The target is a DUF4142 domain-containing protein from Pontibacter.

Its sequence is: MKRILIAAFTVSAFTWASCSSDNNTNQQETADTEAATTTDEQSATVAGTDSTLTEDQEQLMQTIAQHSLLQVELGKLAAAKGTTDDVKQYGQEMVQAYTTQLNELQKVAQTYHKDLNVTLGDDYRKYAEDLGKKQGVDFDKEYWKNITDAQKKALDDYDDHLKKITEADATAFGTWARTSGKELRARYEQALAQEQQLDNRL

Our starting minibinder is: QFEFSFKDFLFDVLDFLYEMLKDNPDISLEQFEQFLELYKNALEILEETVDEDDENLKKAKKEYEELQEMREDKKEEEEEEDD

This is the structural model for those sequences.
């Protein structure tokens, strides 16, 4: 009965449980009575960060896109070749979650007049090729290992780039990316637990 | 460049979802509907970015109709026990 599932959770959280709990922002707009209709974003446009991405933001956007695409590719393999319901279902949920994330990232990129380039790098393509050659329990073990390795690498990249994006940089991308990073950390903890459970049974 | 790359990705996801939903009779109706919603959302993005005469888009729309029929068949199977 847990098939409701990371996919439903991820879609809801990505479209914004945190944003929905931000009801004060909606009331703030009505409670301001237009005396302070200039938003902080208009006041911050003097900095020029809302209309263009910094070099660090562009690098993080590419990291997020490449990680998301890898997760979709690995998730498709897990859904097809996983030997347990846990692996198959996690893979299906990753296809849903990271496709949704790429769709949202595409929309964010459009606000900066950027086209999202979604391609696997050579390193990531090799992960998918090597996993595709595995079968049985060896596939399941390699899947969890690849997932946790990729998630850890992506978390390190998130942390490195996000600390260069100050909180005064309240861009649409920066805000979205911080939420995406929290979701990635939650998924990493889940995958690590699954990998540990598989190791304990073998 | 981007439009080519991103739309290819979305078409690949649609192909995956179609095959997965066709080949997985044990999926619950709830899960079927969640993946069908993902299909629809990706299809809407493609409809905004790809010419309506695009052959891959036409195929994806036809497959979406097939998936909707399968959802209804699956829904009827679950309701037979009640009726």
């Amino acid at each position: 009965m847990k098939r409701i599932l990371i996919a439903a959770f991820t879609v809801s959280a990505f479209t914004w449980a945190s944003c929905s709990s931000d009801n004060n922002t909606n009331q703030q707009e009505t409670a301001d009575t237009e005396a302070a209709t200039t938003t902080d974003e208009q006041s911050a446009t003097v900095a020029g960060t809302d209309s263009t991405l910094t070099e660090d933001q562009e690098q993080l956007m590419q990291t997020i896109a490449q990680h998301s695409l890898l997760q979709v590719e690995l998730g498709k393999l897990a859904a097809a070749k996983g030997t347990t319901d846990d692996v198959k279902q996690y893979g299906q949920e990753m296809v849903q979650a990271y496709t949704t994330q790429l769709n949202e990232l595409q929309k964010v990129a459009q606000t900066y007049h950027k086209d999202l380039n979604v391609t696997l790098g050579d390193d990531y393509r090799k992960y998918a090729e090597d996993l595709g050659k595995k079968q049985g329990v060896d596939f399941d073990k390699e899947y969890w290992k690849n997932i946790t390795d990729a998630q850890k690498k992506a978390l390190d990249d998130y942390d490195d780039h996000l600390k260069k994006i100050t909180e005064a940089d309240a861009t649409a991308f920066g805000t979205w990316a911080r939420t995406s990073g929290k979701e990635l950390r939650a998924r990493y903890e889940q995958a690590l637990a699954q990998e540990q459970q598989l190791d304990n049974r073998l | 460049q981007f439009e080519f790359s991103f739309k290819d990705f979305l078409f690949d996801v649609l192909d995956f979802l179609y095959e997965m939903l066709k080949d997985n009779p044990d999926i619950s109706l709830e899960q079927f509907e969640q993946f069908l919603e993902l299909y629809k959302n990706a299809l809407e993005i493609l409809e905004e970015t790809v010419d309506e005469d695009d052959e891959n888009l036409k195929k994806a729309k036809k497959e979406y109709e097939e998936l909707q029929e399968m959802r209804e068949d699956k829904k009827e199977e679950e309701e037979e026990e009640d009726d």

All the structures and binding effects described here are computed by a prediction model, and none has been measured at the bench.

We begin with the mutation F16Y in the binder's first helix, where the phenylalanine rests against target residues K76, A79 and V95. Predicted affinity decreases, so the starting design remains the parent sequence, the best so far and the one we build on. The tyrosine keeps K76 and V95 but loses A79, the binder shifts, and its M20 leaves target Q92. This largely nonpolar patch probably has trouble accommodating a hydroxyl.

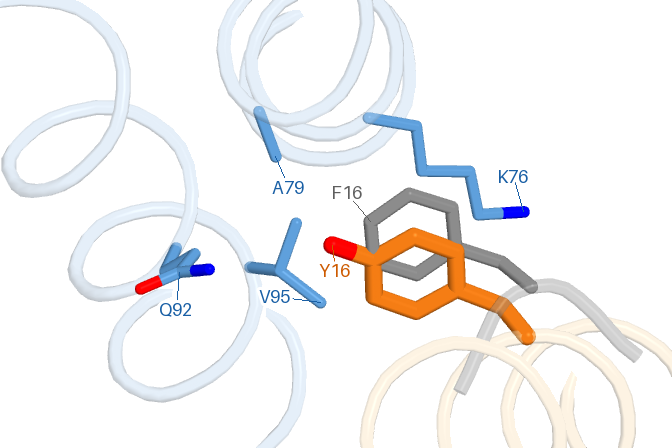
F16Y is shown with the old side chain in gray, the new one in orange, and target residues K76, A79, Q92 and V95 in blue. In every panel, a dashed line is a polar contact in that particular model; the description keeps to bonds found in a majority of the models.

Round two combines F9Y+F16L+I45N. Binder F9, in the first helix, sits among target L69, V72, T99 and L102; F16 covers the patch we just met; and I45, in the second helix, touches target N103. The variant ranks far lower and is dropped. The model cannot place it reliably, so there are no new contacts to inspect. Making side chains smaller or more polar at several contact sites plausibly erodes the packing, but we cannot single out one mutation.

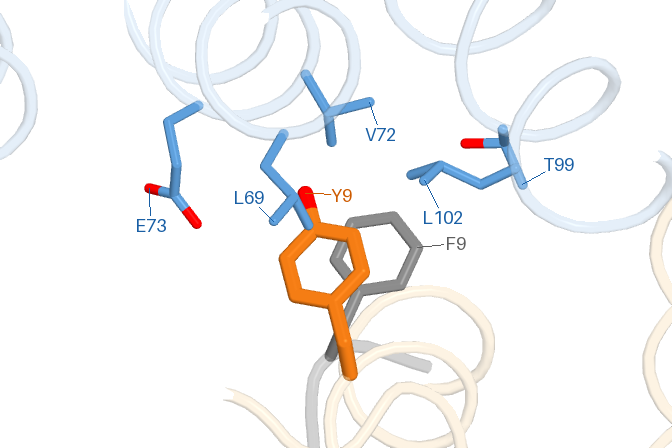
F9Y is shown with target L69, V72, E73, T99 and L102.

Next is Q34Y, in the binder's second helix, where the glutamine only grazes target R3 and Q96. This comes out behind in the prediction, and the parent sequence stands. Yet the tyrosine lies against Q96 and hydrogen-bonds to it, while binder F2 and F4 gain backbone hydrogen bonds with target L120 and V118, respectively. The contacts do not explain the loss, a reminder that added interactions need not improve a design.

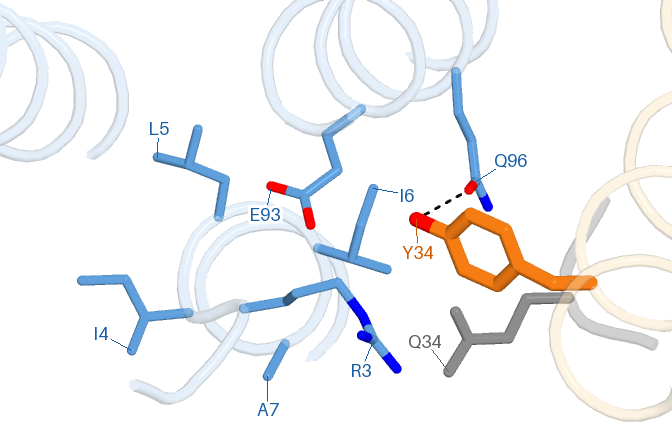
Q34Y appears with target R3 through A7, E93 and Q96.

Round four tries L38F, one turn along the same helix, where the leucine leans on target Q96 and T99. Predicted affinity increases, and L38F enters the parent sequence. The ring keeps the same partners, but the binder repositions: its F6 now reaches target N103, and its Q34 hydrogen-bonds to target Q96. Even polar residues offer carbon surfaces to pack against, and a broad ring may fit these better than leucine does.

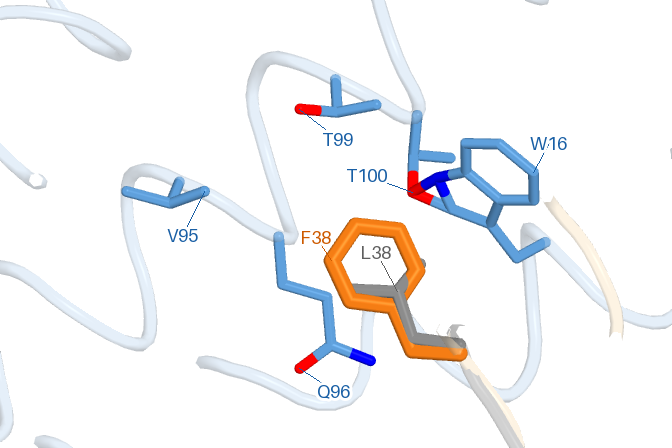
L38F is shown with target W16, V95, Q96, T99 and T100, with the old binder laid onto the new pose.

Round five brings F4M+N41E+Q68K. F4, in the binder's opening loop, touches target L69 and V118, whereas binder N41 and Q68, in the second and third helices, have no lasting contact with the target. The calculation favors the combination, and all three mutations carry forward. M4 gives up L69 but stays against V118, forming a backbone-to-backbone hydrogen bond with it, and binder F9 reaches V118 too. E41 and K68 remain uninvolved in steady contacts. A flexible methionine may let the loop settle closer, though its contribution is not isolated, and the same backbone bond appeared in round three without an overall gain.

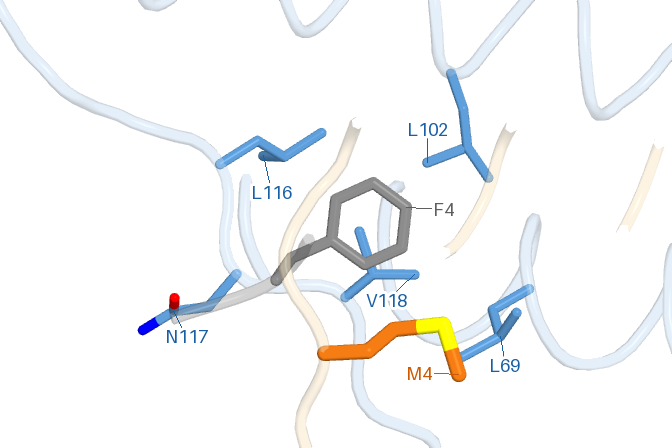
F4M is drawn with target L69, L102, L116, N117 and V118.

In the same loop, round six makes F2Y, at a phenylalanine that just brushes target V118 and T119. The ranking hardly moves, so we keep F2. The tyrosine makes a backbone hydrogen bond to T119 and lies against target R125. Perhaps contacts so near the end of the chain only just repay the cost of holding it still.

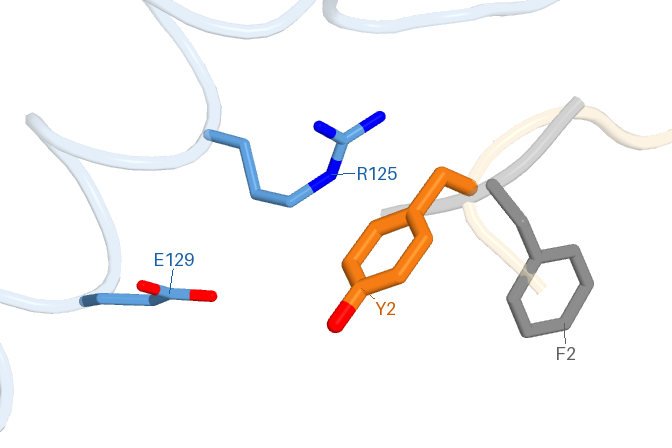
F2Y is drawn with target R125 and E129.

Round seven is M20L, in the binder's first helix, where methionine rests on target Q92. The variant ranks lower and is set aside. Leucine still touches Q92, but binder Q34 loses a hydrogen bond that it makes to target E93 in the parent sequence, and picks up a contact with the target's own F9. The longer, unbranched methionine may better support the local geometry.

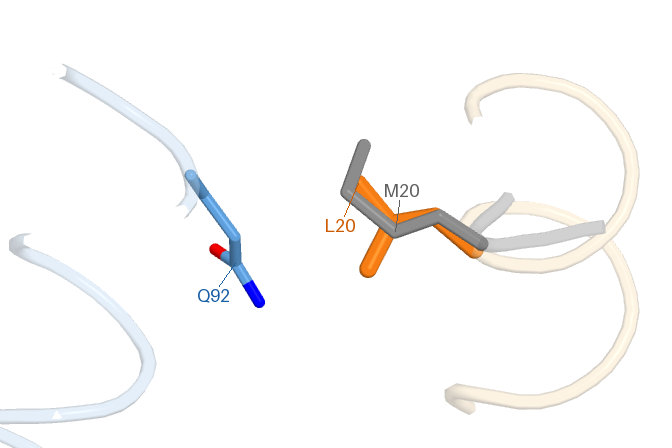
M20L is shown beside target Q92.

Now consider F9L+F35L+F38M. Binder F9 contacts target L69, V72, T99, L102 and V118. On the binder's second helix, F35 covers target Q92 and Q96, and F38 covers Q96 and T99. Predicted affinity decreases, and the phenylalanines stay. In the shifted complex, L9 loses T99 and V118, L35 keeps only Q92, and M38 lies on target Q92, V95 and Q96. Packing along the first helix rearranges, and binder D12 approaches target E73, another negative charge. Lost aromatic surface and charge repulsion could both contribute.

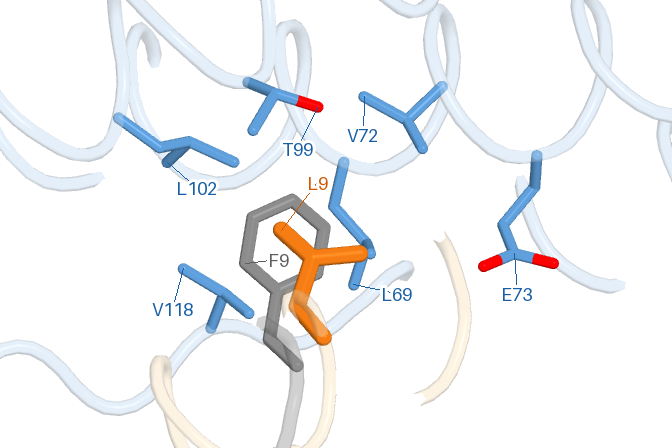
F9L appears with target L69, V72, E73, T99, L102 and V118.

Round nine tests F9I+F38I+E44Q. Binder F9 and F38 start with the partners just described, while E44, in the second helix, has no stable partner on the target. This design comes out far behind in the prediction and is discarded. I9 retains only target L69 and V118, I38 still meets target Q96 and T99, and Q44 stays unengaged. The binder moves, its F6 trading target N103 for L116 and its Q34 losing the bond to target E93. A short, branched isoleucine seems unable to span the site at position 9, although the other mutations may share the blame.

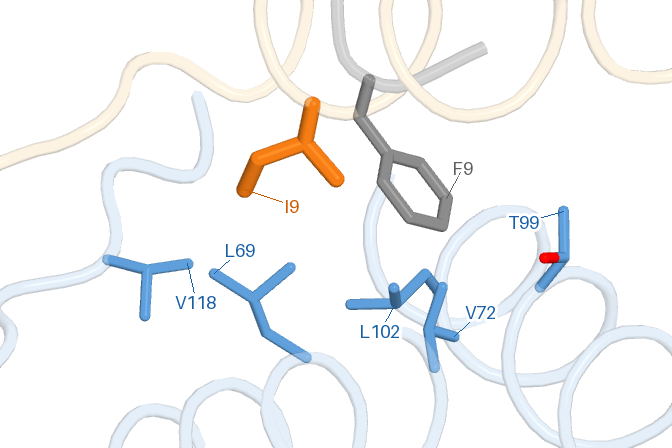
F9I appears with target L69, V72, T99, L102 and V118.

In round ten, I45Q replaces the binder isoleucine that lies against target N103. Predicted affinity is essentially unchanged, and I45 stays. Glutamine preserves the packing and adds a hydrogen bond to N103. That bond may merely replace those that both amides would otherwise make with water.

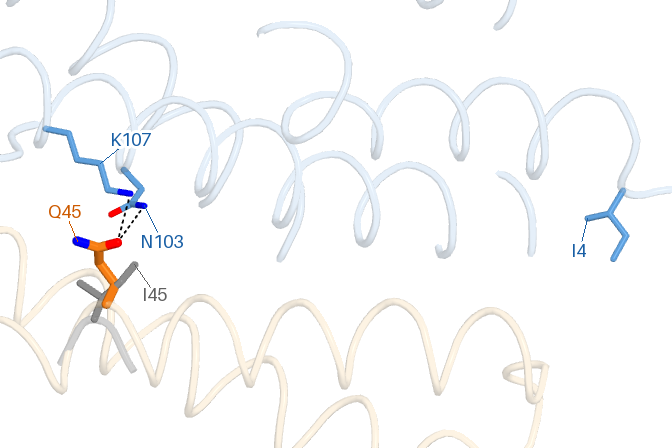
I45Q is shown with target I4, N103 and K107.

Round eleven introduces F9Y+E37W+F38W. Binder F9 occupies the patch around target L69 and L102, F38 sits on target Q96 and T99, and its neighbor E37 makes no persistent contact. The calculation strongly disfavors this set, so the parent sequence is retained. No trustworthy placement emerges. The tryptophans may be too bulky, or the hydroxyl at position 9 may be costly to bury. Both designs containing F9Y end this way, which is suggestive, but neither tests it alone.

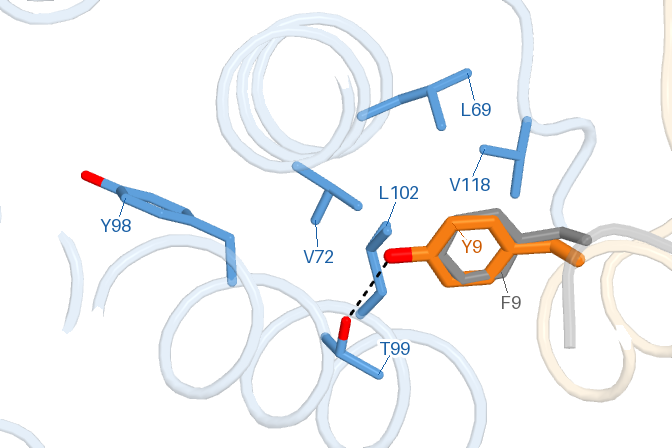
F9Y is drawn with target L69, V72, Y98, T99, L102 and V118.

With M20E, round twelve returns to the binder methionine on target Q92. Predicted affinity decreases sharply, and M20 is kept. Glutamate only skims target A79 and Q92. As the binder shifts, its F2 finds target R125, but its Q34 loses the hydrogen bonds to target E93 and Q96. Taken with M20L, this suggests a site suited to a long, flexible, nonpolar side chain: leucine has the chemistry without the shape, and glutamate brings a charge that prefers water.

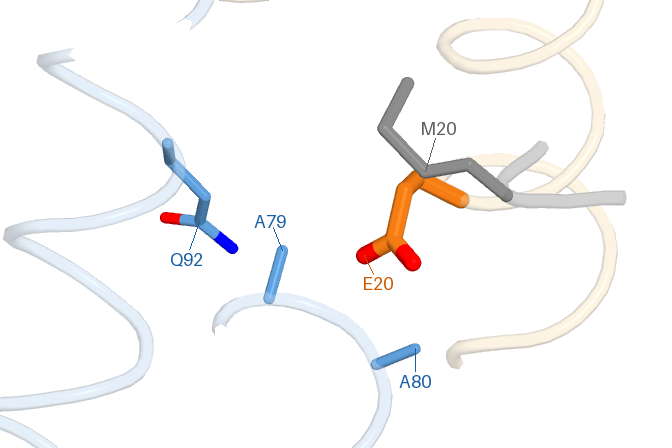
M20E is shown with target A79, A80 and Q92.

Round thirteen makes F6M+E37D+K61R. F6, in the binder's first helix, touches target L102, N103 and Q106. Neither binder E37 nor K61, in the third helix, engages the target consistently. This variant comes out ahead in the prediction and becomes the parent sequence. M6 keeps the ring's partners and adds target L116, while D37 and R61 make no steady contact. Methionine may bend to fit between the target's helix and its adjoining loop, but the gain belongs to the three mutations together.

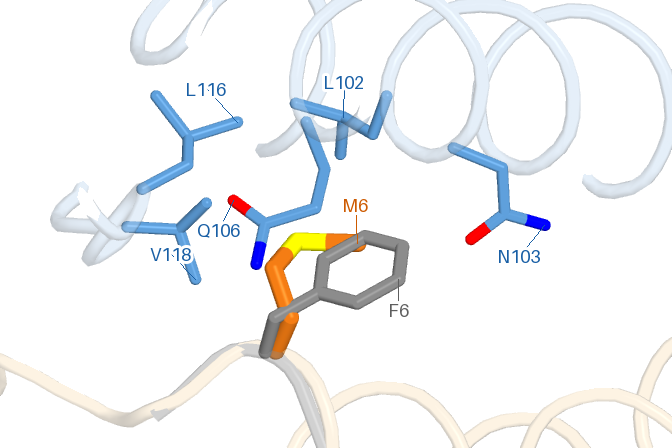
F6M appears with target L102, N103, Q106, L116 and V118.

Round fourteen tries E3N+R71Y+K75R. E3, in the binder's loop, lightly touches target N117, V118 and T119, and binder R71 and K75, in the third helix, have no regular target partners. The prediction puts it about level with the parent sequence, and nothing carries forward. N3 makes the same glancing contacts, Y71 and R75 gain none that last, and binder M6 adds target V118. The mutated side chains seem too peripheral to matter much.

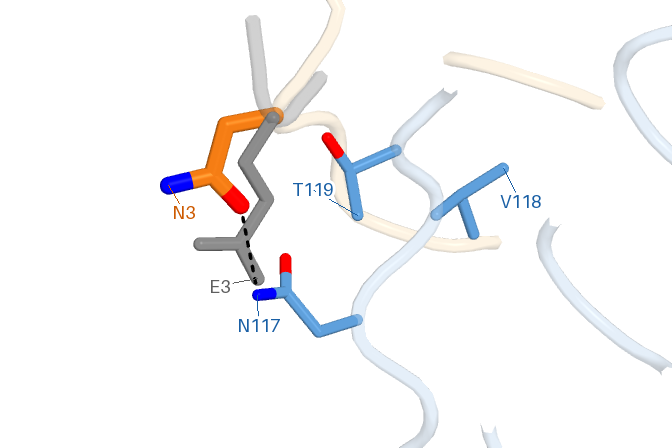
E3N is drawn with target N117, V118 and T119.

Round fifteen takes K75R alone, at that same binder lysine away from the interface. It ranks about the same, and K75 stays. Arginine also finds no steady partner, so exchanging one positive charge for another here probably changes little for the target.

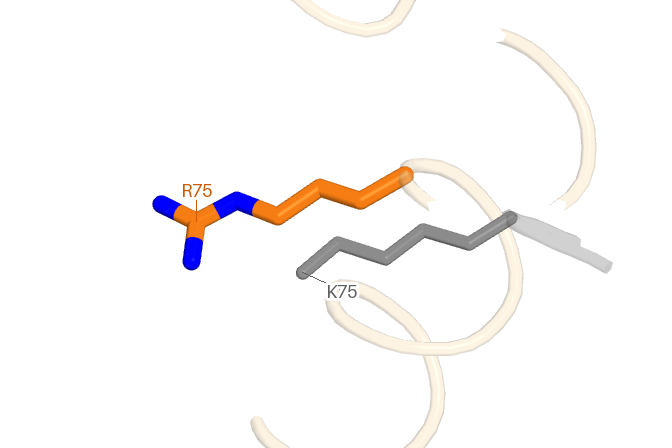
K75R is shown with no target residue close enough to draw.

The best design is therefore the one from round thirteen, carrying F4M+F6M+E37D+L38F+N41E+K61R+Q68K. It ranks far higher than the starting design, and its interface is predicted with confidence.

Its sequence is: QFEMSMKDFLFDVLDFLYEMLKDNPDISLEQFEQFLDFYKEALEILEETVDEDDENLKKARKEYEELKEMREDKKEEEEEEDD

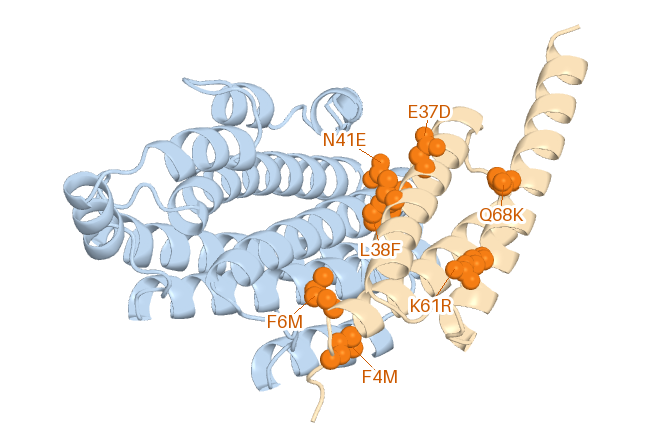
The whole final complex is shown with the target in pale blue, the binder in pale orange, and the side chains that differ from the start as orange spheres.

So what does this target want from a binder? The predictions favor a nonpolar face spread across two helices. On the first, binder F9 covers target L69, V72, T99 and L102, binder V13 meets target T99, and binder F16 covers target K76, A79 and V95. Methionine is the preferred residue among those tried at binder position 20, against target Q92. Methionines also suit binder position 6, reaching from target L102 to L116, and position 4, whose backbone pairs with target V118, though each arrives alongside other mutations.

On the second helix, the favored design lays F35 and F38 across target Q92, Q96 and T99, with L38F the only gain traced to a single mutation. Binder Q34 supplies hydrogen bonds to target E93 and Q96, and position 45 accepts isoleucine or glutamine against target N103.

The predictions argue against tyrosine at binder positions 16 and 34, and against leucine or especially glutamate at 20. They also disfavor every tested combination that replaces F9, F35 or F38. The changes tried at binder positions 2, 3, 71 and 75 make little difference: what the calculation appears to reward is well-fitted nonpolar packing at the center of the interface.